Student: The target is a Fis family transcriptional regulator from Neptuniibacter, possibly just one domain: MNKSDKKLEKALRESLTEVCDIALESVAGFQWITHRVDFKRFPDSLRIVAVFATDDDISHAKSHREDLYLQSLITDKLTSAGIKLKKPEKQIFLDSEQACDLQCEGDWNRKLLRY

The starting design is a 78-residue minibinder: QEEKKFETIDDAYDFIREFLKQYSEESLEEFENNLILSFDPKGKLPGYKVYNIFLSVKKKDSDEIKYITFGILVPKDQ

Folding the sequences together gives this model.
């Protein structure tokens, strides 16, 4: 990582940590957040995965528009840090611990390869 | 998976880079592009943030991919 990549990595990490803190209190079933990035294709390569406890929690969030709230929260925090997503609806994903347990034996390394 | 304490996140990244020297160049490039952000308010050690870093590694003479997860504990002001 070069100097500009390190600044970008720090801004990204700190922004998503803030999102995580807020979502833990405001979005039922939310557990944690993760991302993948290729800094040579930034910001279009950025993939953000918000992880819920169960698929039912994801369905509940969608029926209450908390998925849209979470998408806006992520986009706004990143924009405030100087990171502007061109297509947030195609760069932000929802997943669950339940799905990872059923599909990948709880191995998030395997689950995250799909993003 | 063992959680390991560091004074800063950069120290954790340096540790992982040193660890990856035993693996292919592609393994280091994958690490540079994969960052896991989590905050566990129920953290097992008060005063620390918990991050997980997910690695895909290949030995220099093999096409076999291995998956490793590092749990990283840093003081909350990092």
């Amino acid at each position: 990582m070069n100097k500009s990549d390190k600044k970008l990595e720090k801004a990204l990490r700190e922004s998503l940590t803030e999102v995580c803190d807020i979502a833990l209190e405001s979005v039922a079933g939310f557990q944690w957040i993760t991302h993948r990035v290729d800094f040579k294709r930034f910001p279009d390569s950025l993939r953000i995965v918000a992880v819920f406890a169960t698929d039912d929690d994801i369905s509940h969030a969608k029926s209450h528009r908390e998925d849209l709230y979470l998408q806006s929260l992520i986009t706004d925090k990143l924009t405030s840090a100087g990171i502007k997503l061109k297509k947030p609806e195609k760069q932000i994903f929802l997943d669950s611990e339940q799905a990872c347990d059923l599909q990948c034996e709880g191995d998030w390394n395997r689950k995250l390869l799909r993003y | 998976q063992e959680e390991k304490k560091f004074e800063t996140i950069d120290d954790a990244y340096d540790f992982i880079r040193e660890f990856l020297k035993q693996y292919s160049e592609e393994s280091l490039e994958e690490f540079e592009n994969n960052l896991i952000l989590s905050f566990d308010p129920k953290g097992k050690l008060p005063g620390y943030k918990v991050y997980n870093i997910f690695l895909s590694v290949k030995k220099k003479d093999s096409d076999e991919i291995k998956y490793i997860t590092f749990g990283i504990l840093v003081p909350k002001d990092q």

How does it sit?

Tutor: Its first strand lies along the target's strand around W32 and H35. Its first helix meets target E9 and R13, and its other strands reach W108, N109, L112 and L113 on a target helix. Every structure and every gain, loss or tie here is a computed estimate, not a measurement.

Student: Each round alters the template, the best design so far. What about L35→M? Binder L35, in the first strand, rests against target E9.

Tutor: Predicted affinity holds about level, so the template stays. Methionine keeps that contact, with a backbone hydrogen bond to target V37. Either flexible or branched hydrophobic bulk seems acceptable.

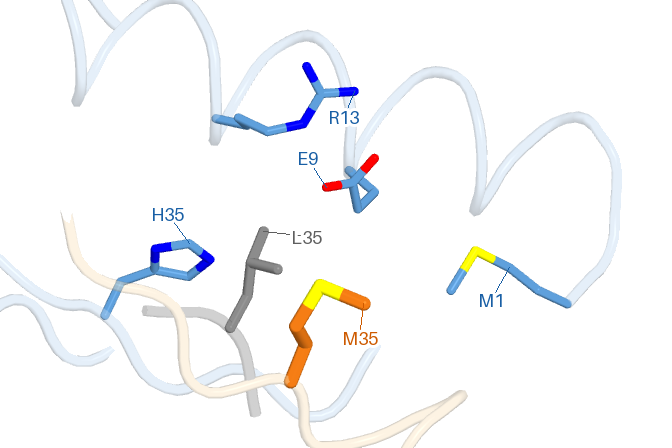
L35→M near target E9 and H35, with the old side chain gray, the new one orange and target residues blue. Dashes in these pictures mark polar contacts in a single prediction; only those that persist from model to model count as bonds in the text.

Student: And Y13→V? This first-helix tyrosine touches target E9 and hydrogen-bonds to it.

Tutor: Predicted affinity falls. Valine makes no lasting target contact, probably being too short and lacking a hydroxyl. Binder F54 also loses target W108 and L112.

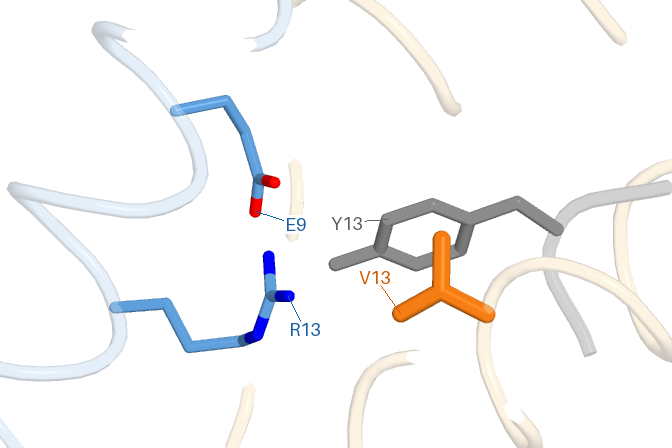
Y13→V with target E9 and R13.

Student: Next is L37→P, in the first strand, where leucine lies against target R13 and H35.

Tutor: That brings a fall in predicted affinity. Proline retains H35 and has a backbone bond to target T34, but loses R13. It also lacks the amide hydrogen used in strand pairing, which may add to the cost.

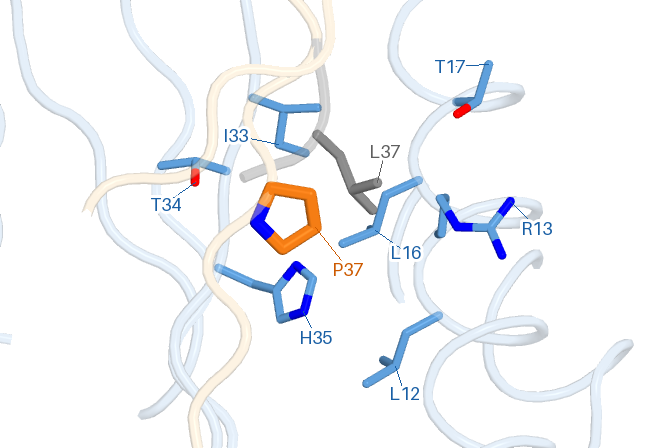
L37→P with target R13, T34 and H35.

Student: What about N34→E? That first-strand asparagine only grazes target V37.

Tutor: Predicted affinity rises, and this becomes the template. Glutamate forms a salt bridge with target R36 and leans on target D38. Its reach and negative charge plausibly put an underused position to work.

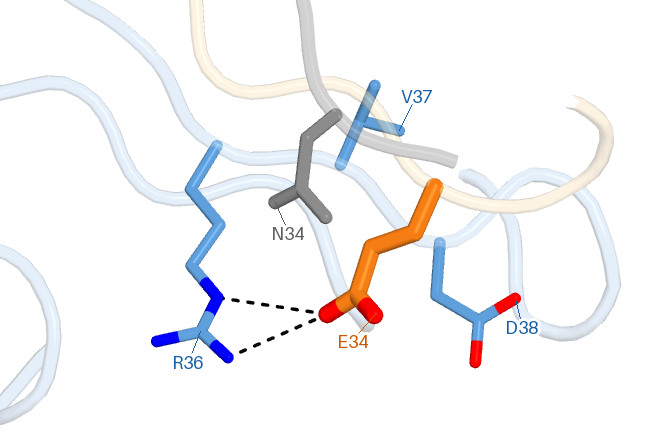
N34→E near target R36 and D38, with the old binder laid onto the new pose.

Student: Now L37→W. In this template, leucine contacts target R13 and H35, with backbone bonds to T34 and H35.

Tutor: Predicted affinity falls sharply. Tryptophan keeps both side-chain contacts and hydrogen-bonds to target E9, but the backbone bond to H35 disappears. Its bulk may pry the strands apart.

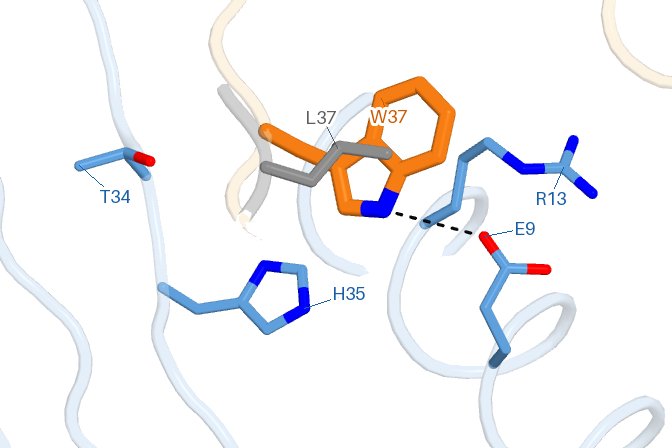
L37→W with target E9, R13, T34 and H35.

Student: And L35→M + Y67→V? Binder L35 touches target E9 and F39 and pairs with V37; binder Y67, in the third strand, covers target N109 and L113.

Tutor: Together they make predicted affinity fall. Methionine trades target F39 for M1, valine loses L113, and binder T69 loses its hydrogen bond to N109. Since L35→M was neutral on the earlier template, the smaller valine is the likelier cause, though it isn't tested alone.

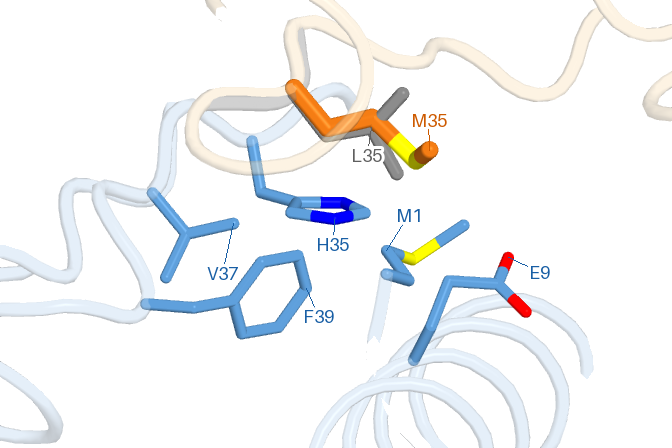
L35→M with target M1, E9, V37 and F39.

Student: How does E32→V fare? This second-helix glutamate hydrogen-bonds to the backbone of target M1.

Tutor: There is a large fall in predicted affinity. Valine merely brushes target M1 and F39, and binder L35 loses target F39. A hydrocarbon side chain cannot accept that hydrogen bond, which may have steadied this end of the interface.

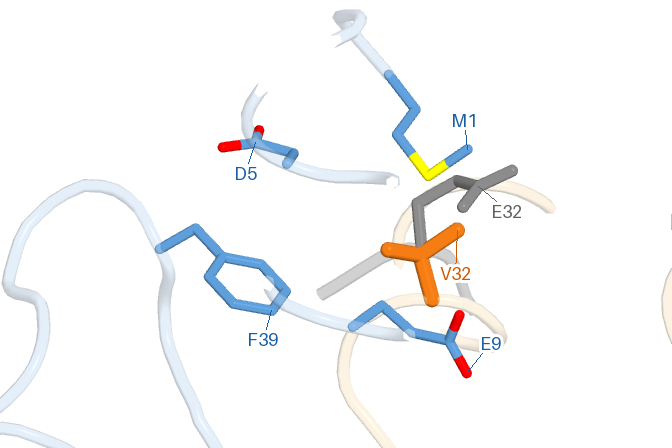
E32→V near target M1 and F39, with the old binder laid onto the new pose.

Student: What of F39→K? The binder's first-strand phenylalanine sits on target T17 and C20, its backbone paired with I33.

Tutor: Predicted affinity falls steeply, and no reliable binding arrangement emerges, so the new contacts are uncertain. Presumably a charged lysine is poorly suited to a patch that accommodates a nonpolar ring.

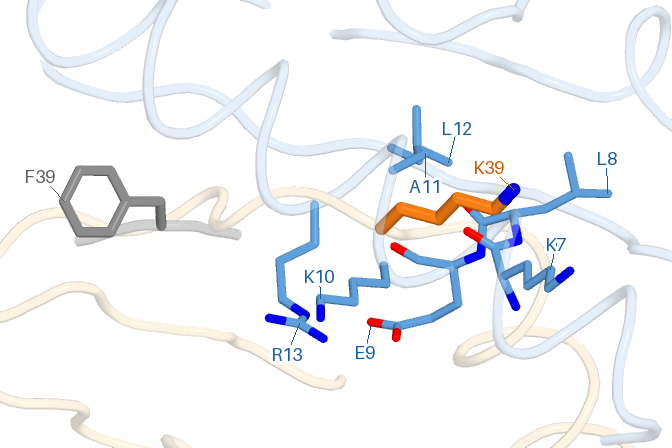
F39→K with target residues K7 through R13, the variant laid onto the earlier pose.

Student: Then E32→I + N33→W, both in the second helix. Binder E32 holds target M1's backbone; binder N33 touches target K40 and makes a backbone bond with target F39.

Tutor: The pair sends predicted affinity falling a long way. The binder shifts: isoleucine scarcely meets the target, tryptophan lands on target R36, and binder L35 unpairs from target V37. Losing the old hydrogen bonds could explain this, but the mutations' shares can't be separated.

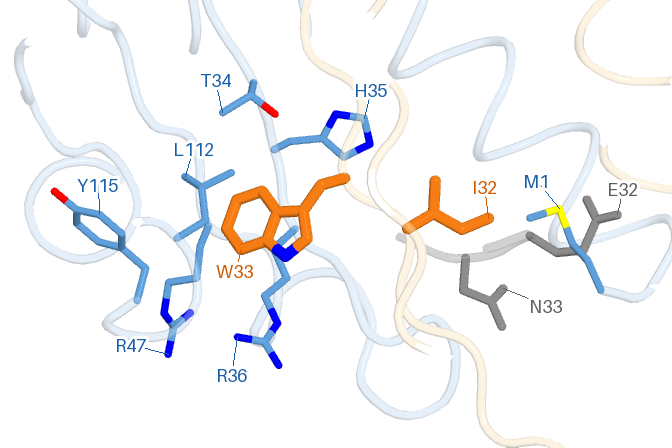
E32→I + N33→W near target M1 and R36, with the old binder laid onto the new pose.

Student: And E32→L alone, replacing that same hydrogen bond to target M1?

Tutor: Predicted affinity falls heavily. Leucine does nestle against M1, but the bond is gone, as is binder L35's contact with target F39. All the hydrophobic replacements suggest that packing cannot substitute for glutamate's polar tip.

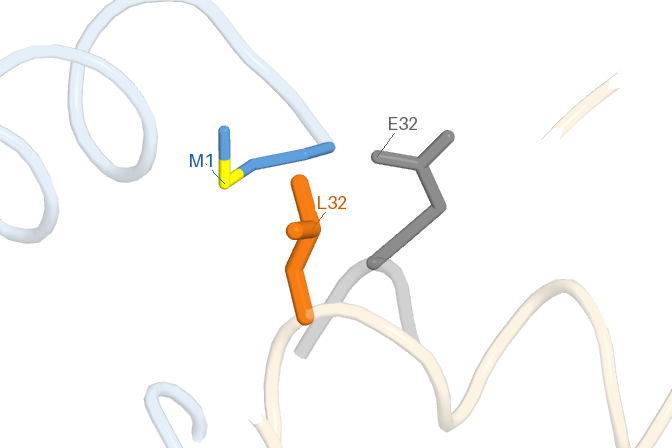
E32→L beside target M1, with the old binder laid onto the new pose.

Student: What about P41→V? This loop proline fits against target C20, L24 and W32.

Tutor: Here predicted affinity falls. Valine keeps only L24, and binder K42 loses a hydrogen bond to target Q31, although binder F39 gains contacts. Proline's rigid ring probably shapes the loop to this hydrophobic patch.

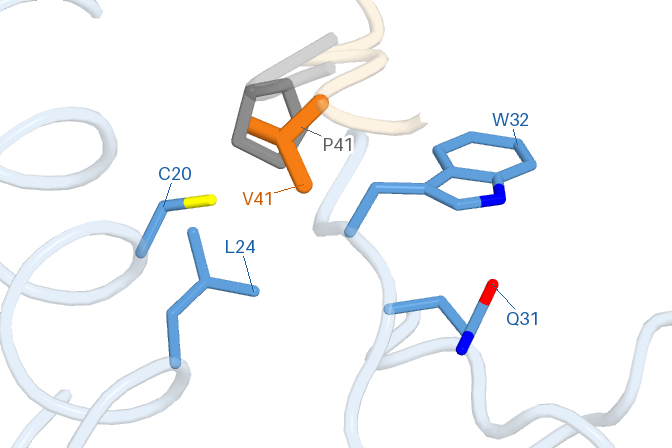
P41→V with target C20, L24, Q31 and W32.

Student: Next, L37→A, where leucine has its contacts with target R13 and H35 and its backbone bonds.

Tutor: The result is a fall in predicted affinity. Alanine preserves the backbone bonds but loses both side-chain contacts. With proline and tryptophan, that suggests this site needs medium-sized bulk as well as intact strand pairing.

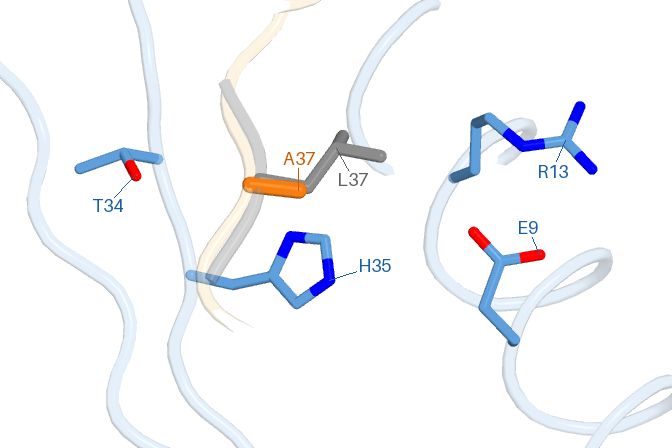
L37→A with target R13, T34 and H35.

Student: And Y13→E? The tyrosine now touches target M1 as well as bonding to E9.

Tutor: Predicted affinity falls markedly. Glutamate gives up those contacts and puts a negative charge beside target E9. Likely repulsion, on top of the lost bond, would explain why it fares worse than valine.

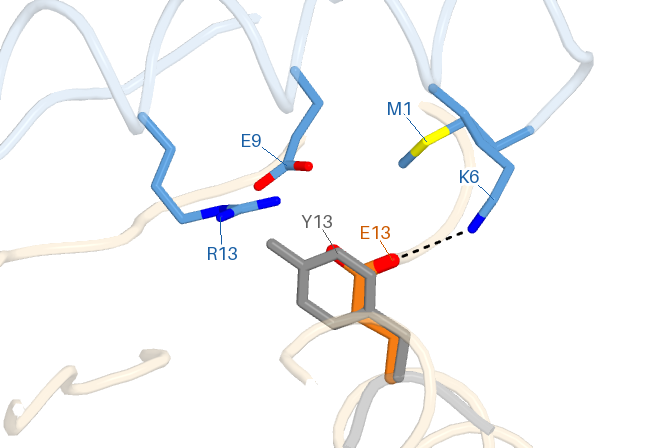
Y13→E with target M1, E9 and R13.

Student: What does I36→T do? This first-strand isoleucine lies against target R36.

Tutor: Predicted affinity rises, giving a new template. Threonine still touches R36, and binder I68 regains a backbone bond to target N109. The contacts don't clearly explain the gain, but threonine keeps the strand-friendly branching while offering arginine a polar neighbor.

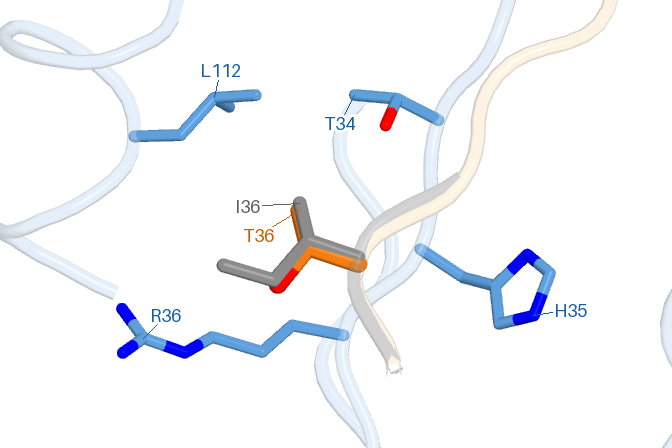
I36→T with target T34, H35 and R36.

Student: And I9→M + S38→A? Binder I9, in the first helix, touches target R13; binder S38, in the first strand, touches target W32 and T34.

Tutor: With both, predicted affinity rises, and they enter the template. Their partners are unchanged, so the reason is unclear. Methionine might mold better to arginine, or alanine suit the tryptophan ring; neither can be credited alone.

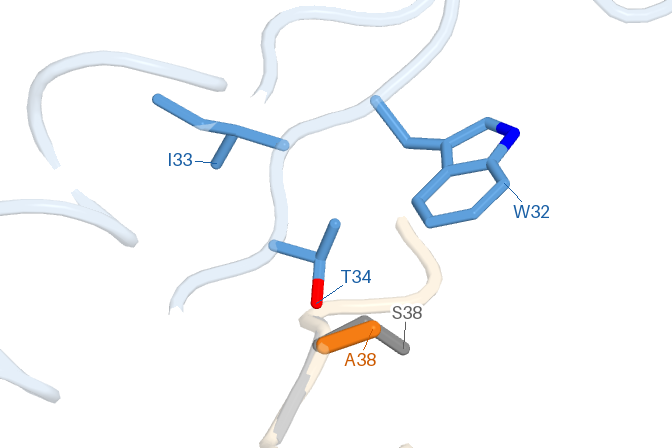
S38→A with target W32, I33 and T34.

Student: What about F39→W? Binder F39 still rests on target T17 and C20 and pairs with I33.

Tutor: Predicted affinity falls substantially. Tryptophan keeps those contacts and adds target L24, but binder L37 loses target R13 and binder P41 loses target C20. The larger ring seems to displace its neighbors.

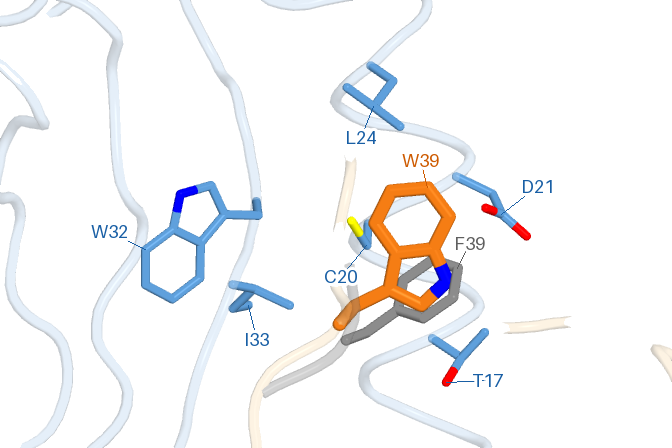
F39→W with target T17, C20, L24 and I33.

Student: Which design comes out best overall?

Tutor: The one carrying N34→E + I36→T + I9→M + S38→A: QEEKKFETMDDAYDFIREFLKQYSEESLEEFENELTLAFDPKGKLPGYKVYNIFLSVKKKDSDEIKYITFGILVPKDQ

Its predicted affinity is far above the start's, and its modelled interface is confident. Binder T36 now hydrogen-bonds to target R36, while binder E34 sits near the like-charged target D38 without its earlier salt bridge, so that explanation remains tentative.

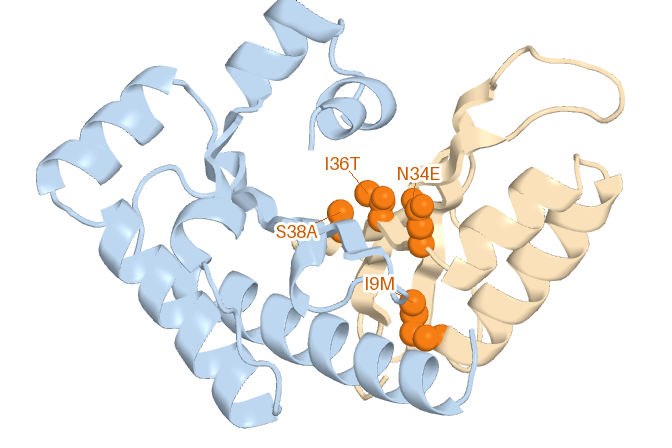
The final complex, target pale blue and binder pale orange, with side chains that differ from the start as orange spheres.

Student: So what does this target want from a binder?

Tutor: The predictions favor a strand paired with target I33, H35 and V37, carrying well-fitted hydrophobic side chains: leucine at binder 37 against target R13 and H35, and phenylalanine at 39 on target T17 and C20, followed by proline at 41 against target L24 and W32. They favor hydrogen bonds from binder Y13 to target E9 and binder E32 to target M1, polar E34 and T36 near target R36, and probably binder Y67 over target L113. Binder M9 and A38 are supported only as a pair.

They disfavor tryptophan at binder 37 or 39, alanine or proline at 37, lysine at 39, valine at 41, hydrophobic replacements at 32, and a short or acidic side chain at 13, facing target E9.